Client: The target is a DUF4843 domain-containing protein from unclassified Bacteroidota, possibly just one domain of it: MKQLFIYILLLFMTVACKKIDKLTHFYLNYQTRVTIEQTDISGISFDVRSSIIPTNSDSIFTAQHTSADHVNQIILKQVSLFIVNTDSIQPGTIQSIEIYVLGEGSSDKLIAWTYHITNEMYAPFILSTTTDDLIDYLKKPQIQYRIHGELSGDQVFNIILNIETQYFSSATIVSER

The starting design is a 63-residue minibinder: QNDDDYPELTEEELEEIYQEYKDDKDKDAADIANIVRQEYGPENAWKFIGYYFKRKREDKAAQ

Backbone model:
């Protein structure tokens, strides 16, 4: 009787010592302004780069009690954009947009697109997005966007875009942090 | 960027924000969107951007 109770107690203690990894989920949000100048336009096509965007990923990971090595995935949740200077730019001026993410040591990667911008769509445009994991880009200290697209016709004014990107991250909590 | 519980803005709250900024000559739409994002979160900022441009079109049509 006493030995059986000891074994049952030991069994409970071994089960209670099982470690269950804990997850954290958080967003990474970025906003940038991009100007399409006349010199960036060839025919009706444009191809411009954003400024360098600091990700602040290591600080965000630390605040979430994780690290780059314990991030399981980062997916693009939403990309939205709008034309800032609508007083100068008519509806439907932009026919199509592709957004690529650029990172040091990585190829340009198409992450968002739209090929059918309607005349009623001054803002915000919600783009189609990749479902690919973007960990290799977002864990780095800096990213940059390349915006490629087509205009509906000749344009005499610069086009100022506001681009917002939201990424969703799932990571394992690191106990020693 | 922990996305805390930001209650979804009601149409009445969106209109109050619109009225506050619609005539502000020093802020463009991106400036206003940044203010809304900081105070109410990114989802509400996206919702407000759509509301803002809808209301601008309505006001222009009423002139």
């Amino acid at each position: 009787m006493k030995q059986l109770f000891i074994y049952i107690l030991l069994l409970f203690m071994t089960v209670a010592c099982k470690k269950i990894d804990k997850l954290t989920h958080f967003y990474l949000n970025y906003q940038t302004r991009v100007t399409i100048e006349q010199t960036d336009i060839s025919g009706i096509s444009f191809d411009v780069r954003s400024s360098i965007i600091p990700t602040n990923s290591d600080s965000i990971f630390t605040a979430q009690h994780t690290s780059a090595d314990h991030v399981n995935q980062i997916i693009l949740k939403q990309v939205s954009l709008f034309i800032v200077n609508t007083d100068s730019i008519q509806p439907g001026t932009i026919q199509s947009i592709e957004i690529y993410v650029l990172g040091e040591g990585s190829s340009d990667k198409l992450i968002a697109w739209t090929y059918h911008i309607t005349n009623e769509m001054y803002a915000p445009f919600i783009l189609s997005t990749t479902t690919d994991d973007l960990i290799d880009y977002l864990k780095k200290p800096q990213i940059q966007y390349r915006i490629h697209g087509e205009l509906s016709g000749d344009q005499v004014f610069n086009i100022i875009l506001n681009i917002e990107t939201q990424y969703f991250s799932s990571a394992t909590i690191v106990s020693e942090r | 960027q922990n996305d805390d519980d930001y209650p979804e803005l009601t149409e009445e709250e969106l209109e109050e924000i619109y009225q506050e900024y619609k005539d502000d000559k020093d802020k463009d739409a991106a400036d206003i969107a940044n203010i809304v994002r900081q105070e109410y979160g990114p989802e509400n900022a996206w919702k407000f951007i759509g509301y803002y441009f809808k209301r601008k079109r309505e006001d222009k049509a009423a002139q």

What does the site look like?

Consultant: The target's strands present the aromatic Phe82 amid polar residues such as Gln31, Asn162, Glu164 and Gln166. Its loops add Val84, Asp87 and the stretch from Asn119 to Pro124. Every structure and binding effect here, however believable, is computed rather than measured. Each trial is compared with the reference, the best design so far. At first that is the starting design, which has no reliable placement on the target.

Client: What does W46L, in the binder's third helix, do?

Consultant: It is predicted to bind far better and becomes the reference. The binder now settles into a defined position, with Leu46 against the target's Pro124 and Ile126. Leucine probably fits this nonpolar patch where the bulkier tryptophan cannot.

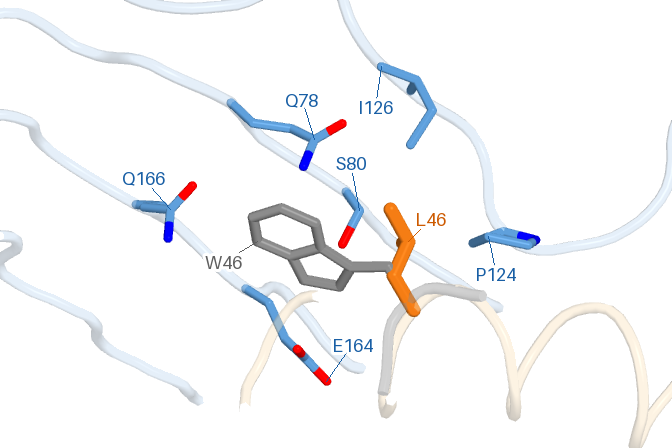
W46L, with the old side chain gray, the new one orange and target residues blue, including Ser80, Pro124 and Ile126. Throughout, dashed lines are the polar contacts of just the one model drawn; the text counts only contacts that most of the models share.

Client: And F53N, further along that helix?

Consultant: It scores far below the reference. Phe53 rests against the target's Phe82, Thr86 and Ala123, whereas with asparagine the binder has no dependable placement. A short amide may be unable to replace the ring's packing.

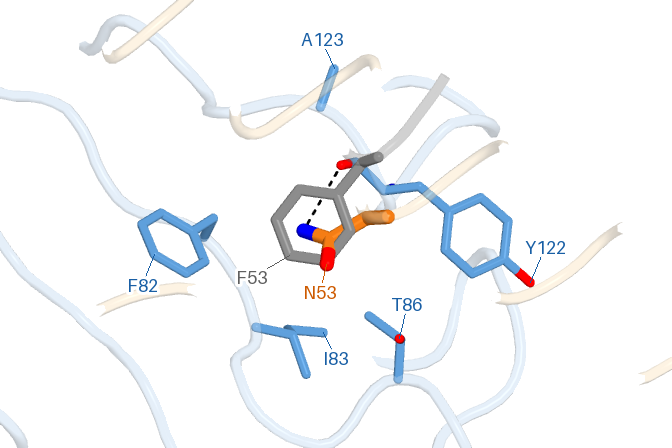
F53N beside the target's Phe82, Thr86 and Ala123.

Client: What about F53Y?

Consultant: The modelled interaction gets much weaker, and the binding position is again uncertain. Tyrosine only adds a hydroxyl, so the space by the target's Phe82, Thr86 and Ala123 may not accept a longer ring with a polar tip. Phe53 stays.

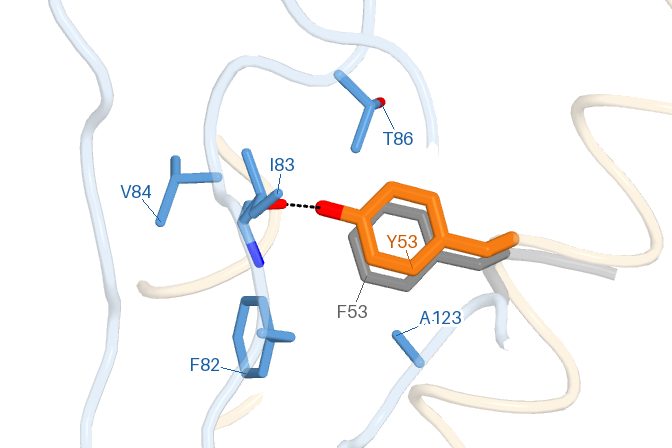
F53Y with the target's Phe82, Val84, Thr86 and Ala123.

Client: How does A30D, in the second helix, fare?

Consultant: It is predicted to bind far worse. Ala30 lies against the target's Asn162, and no convincing complex forms with aspartate. Pressing a charged group into a place occupied by a methyl could cost it water without supplying a suitable partner.

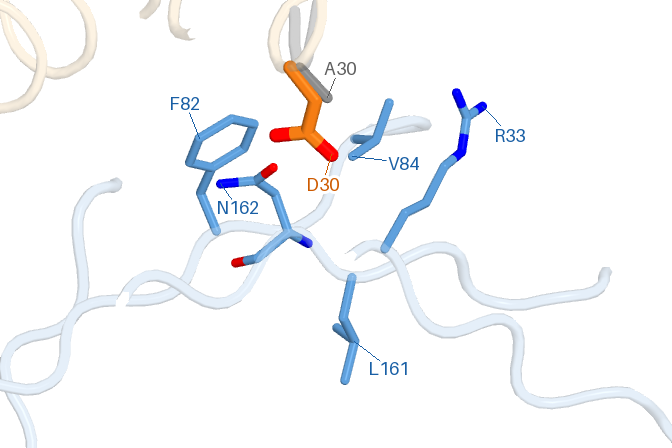
A30D laid onto the earlier design's pose, near the target's Arg33, Phe82 and Asn162.

Client: What happens with E43W and G50Q together, both in the third helix?

Consultant: The pair scores below the reference and is dropped. Glu43 only grazes the target's Gln166, while Trp43 lies against Gln78 and Gln166. Gly50 brushes the target's Ala123 and Pro124, while Gln50 rests on Pro124. The added packing doesn't explain the decline, and neither substitution can be singled out.

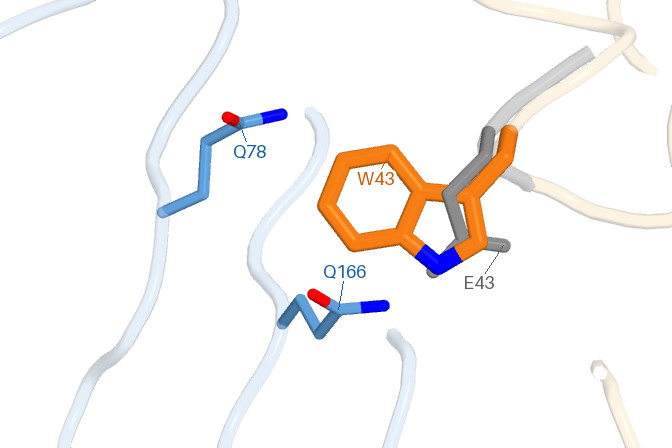
E43W next to the target's Gln78 and Gln166.

Client: And Q1L, at the binder's amino terminus, with A30V?

Consultant: The modelled interaction gets far weaker. In the reference, Gln1 skims the target's Tyr27 and Ala30 meets its Asn162, but the variant cannot be placed reliably. Given the aspartate result, crowding by the branched valine is a plausible cause, though Q1L may contribute.

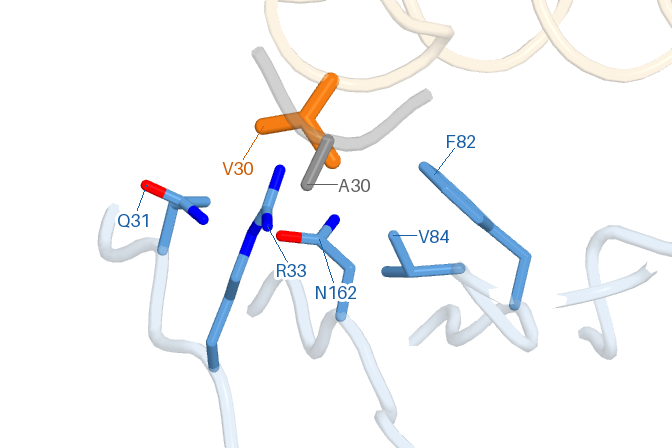
A30V among the target's Gln31, Arg33, Phe82 and Asn162.

Client: What does N2D do in the opening loop?

Consultant: It scores about level with the reference, so Asn2 stays. Asparagine makes only glancing contact with the target's Tyr27 and Gln64, and aspartate makes no lasting contact. Those touches seem to matter little.

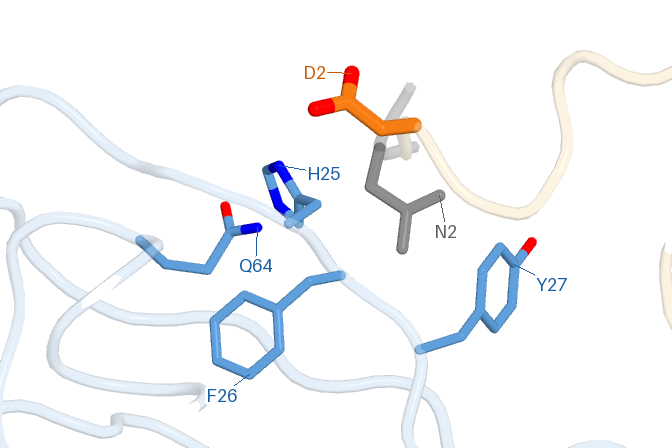
N2D near the target's Tyr27 and Gln64.

Client: How about A29F, in the second helix?

Consultant: That is predicted to bind much worse. Ala29 sits against the target's Phe82, and with phenylalanine the binder loses its defined position. Two aromatic rings can pack well, but the helix probably lies too close here to admit another.

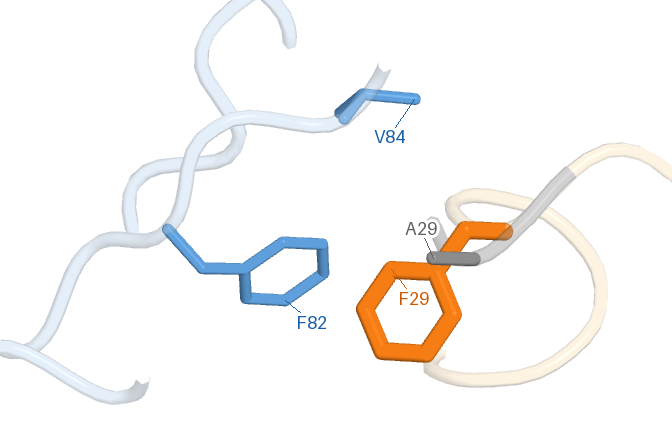
A29F superimposed on the earlier design's pose, with the target's Phe82 and Val84.

Client: What about R37Y in the second helix with R57Y in the third?

Consultant: Together they score far below the reference. Arg37 forms a salt bridge with the target's Glu164, and Arg57 lies along its Tyr122. The variant has no trustworthy binding position. Neutral tyrosine cannot keep the salt bridge, which is a likely cost, although the two effects aren't separated.

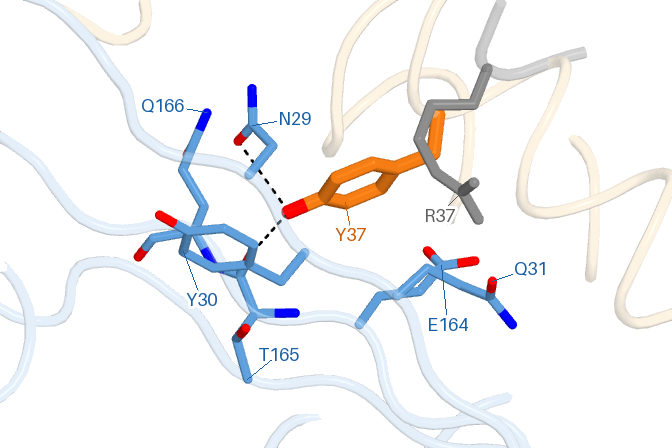
R37Y beside the target's Asn29, Gln31 and Glu164.

Client: And A33Y in the second helix, combined with F53E?

Consultant: This design is predicted to bind better, and both substitutions enter the reference. Ala33 touches the target's Phe82, and Tyr33 keeps that contact while also packing against Glu164 and hydrogen bonding to it. Glu53 gives up phenylalanine's contacts with the target's Phe82 and Thr86, but stays against Ala123 and hydrogen bonds to its backbone.

The surroundings shift too. The binder's Ala30 moves from the target's Asn162 to Val84, Asn34 gains a hydrogen bond to the target's Gln31, and Ile49 meets Ala123. Meanwhile, the binder's Ala29 leaves Phe82 and its Leu46 leaves Ile126. Glutamate may reach a backbone partner that the shorter asparagine cannot, or Tyr33 may compensate for the missing ring. The credit belongs to the pair.

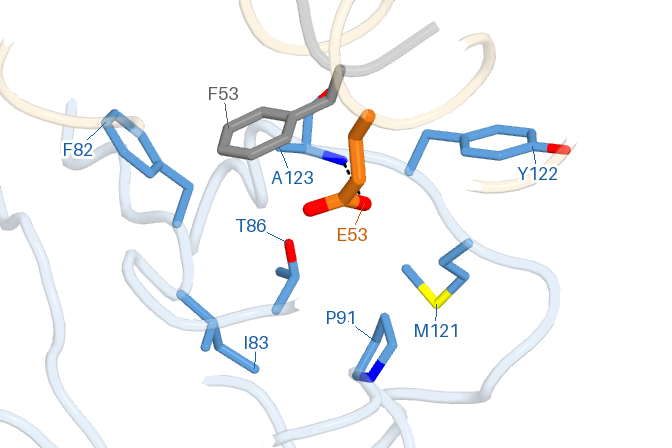
F53E with the target's Phe82, Thr86, Tyr122 and Ala123.

Client: What comes of A29P with Y33L?

Consultant: The modelled interaction gets much weaker, leaving no clear binding position. In the reference, Ala29 touches the target's Val84, and Tyr33 engages its Phe82 and Glu164. Leucine cannot make tyrosine's hydrogen bond, and proline constrains the helix backbone, so either could be responsible.

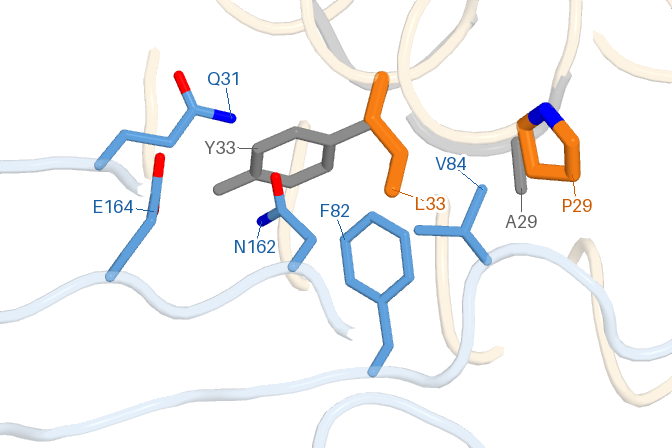
Y33L and A29P laid onto the earlier design's pose, near the target's Phe82, Val84 and Glu164.

Client: How does K56R, in the third helix, compare?

Consultant: It scores above the reference and replaces it. Lys56 hardly reaches the target's Asp87, whereas Arg56 forms a salt bridge with it. The charge is unchanged, so arginine's longer reach and broader charged group probably account for the gain. The binder's Lys60 also picks up a hydrogen bond to the Asp87 backbone. On the other hand, Gly50 loses its backbone hydrogen bond with the target's Ala123, and Arg57 loses those to the backbone of Asn119 and Met121.

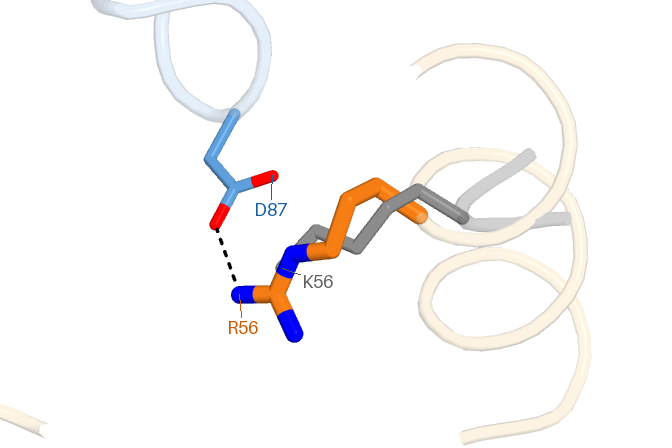
K56R beside the target's Asp87.

Client: And K60R, one helical turn along?

Consultant: Predicted binding is essentially unchanged, and Lys60 stays. Arg60 exchanges lysine's hydrogen bond to the backbone of the target's Asp87 for packing and a salt bridge with that residue. The binder's Arg57 regains its bonds to Asn119 and Met121, while Glu53 loses contact with the target's Tyr122. With Arg56 already paired to Asp87, another arginine may add little.

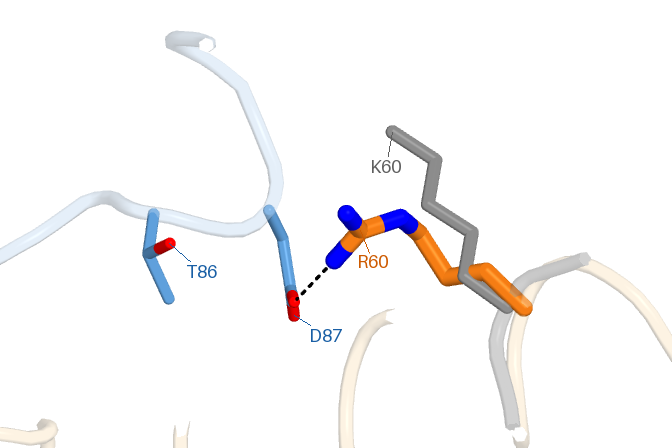
K60R near the target's Thr86 and Asp87.

Client: What does I49E do, in the middle of that helix?

Consultant: It is predicted to bind far worse. Ile49 nestles among the target's Phe82, Ala123 and Pro124, and the glutamate variant finds no reliable position. The likely problem is burying a charge among nonpolar side chains that cannot balance it.

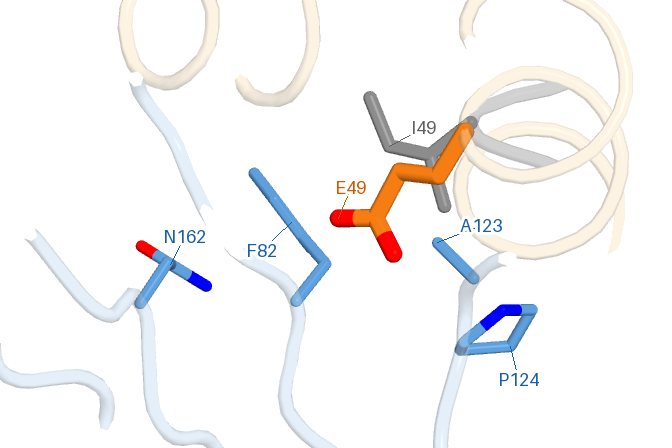
I49E superimposed on the earlier design's pose, with the target's Phe82, Ala123 and Pro124.

Client: What about A29M together with R56S?

Consultant: That trial scores far below the reference. Met29 contacts the target's Phe82 in place of Val84, and Ser56 loses the Asp87 salt bridge without finding another partner. In the binder's second helix, Ala30 loses its packing with Phe82, Tyr33 its packing with Glu164, and Asn34 its hydrogen bond to Gln31.

New contacts from Glu43, Leu46 and Arg57 to the target's Gln166, Ser80 and Met121, respectively, don't make up for this. Methionine may displace the helix while serine removes an anchor, but their shares are unknown.

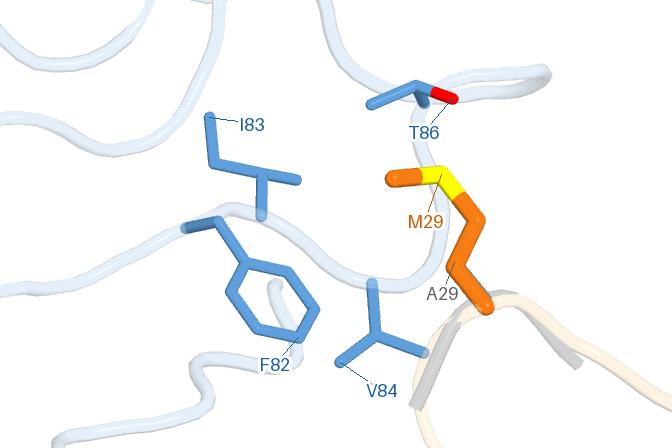
A29M beside the target's Phe82, Val84 and Thr86.

Client: How does P42V, early in the third helix, fare?

Consultant: The modelled interaction gets stronger, making this the reference. Pro42 has no consistent contact, while Val42 lies against the target's Asn29, Glu164 and Gln166. Nearby, the binder's Glu43 gains a salt bridge with Lys77 and a hydrogen bond to Gln166, and its Arg37 settles against Gln31.

Some packing is lost, from Ala30, Tyr33 and Glu53 to the target's Phe82, Glu164 and Tyr122, respectively. Valine seems to fill a gap against the carbon portions of polar side chains, and removing proline may also let the helix end adjust.

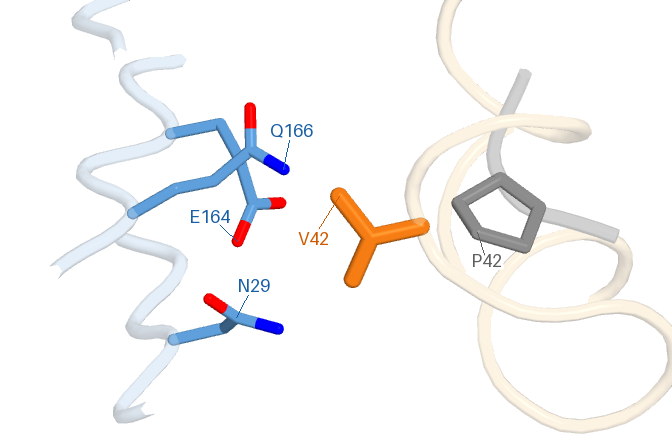
P42V with the target's Asn29, Glu164 and Gln166.

Client: And A30T, back in the second helix?

Consultant: It scores about the same as the reference, which keeps Ala30. Alanine touches the target's Val84, whereas threonine hydrogen bonds to its Arg33, apparently an even trade. Threonine is close to valine in size, so bulk alone cannot explain this position. Its hydroxyl may help, or the shifted interface may offer more room than in the aspartate and valine trials.

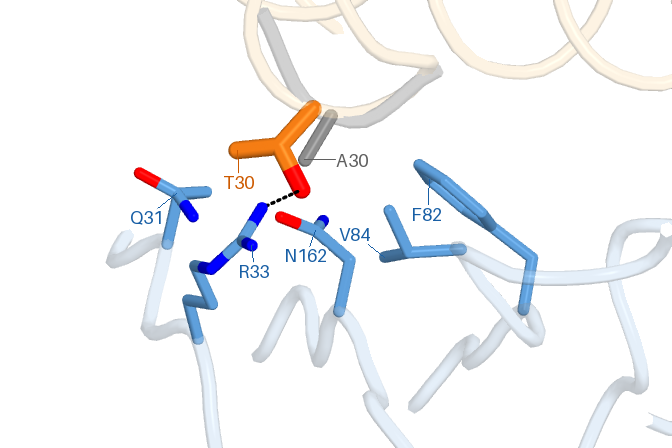
A30T near the target's Arg33, Phe82 and Val84.

Client: Which design comes out best overall?

Consultant: The one carrying A33Y, P42V, W46L, F53E and K56R: QNDDDYPELTEEELEEIYQEYKDDKDKDAADIYNIVRQEYGVENALKFIGYYEKRRREDKAAQ

It is predicted to bind far better than the starting design, and its interface is modelled with confidence.

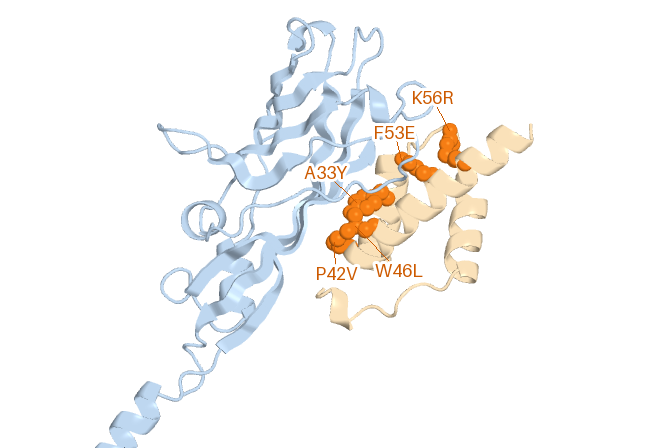
The whole final complex, with the target pale blue, the binder pale orange and the side chains that differ from the start as orange spheres.

Client: So what does this target want from a binder?

Consultant: The predictions favor medium-sized nonpolar side chains at the centre, with Leu46 and Ile49 covering the target's Phe82, Ala123 and Pro124 between them, and a compact Val42 against its strands. They favor Tyr33 and Glu53 as a pair, offering a ring to the target's Phe82 and hydrogen bonds to its Glu164 and the Ala123 backbone.

Around that centre, they favor complementary charges: Arg37 for the target's Glu164, Glu43 for its Lys77, and Arg56 for its Asp87, which Lys60 also pairs with in the final model. The binder's Asn34 and Arg57 add hydrogen bonds. Alanine suits binder positions 29 and 30, next to the target's Val84, with threonine tolerated at 30 in the final setting.

The predictions argue against tryptophan at 46, a negative charge at 49 and a large ring at 29. In the earlier interface, they also disfavor aspartate at 30 and asparagine or tyrosine at 53. Giving up Tyr33, Arg37 or Arg56 looks risky too, though the large losses there come from paired substitutions.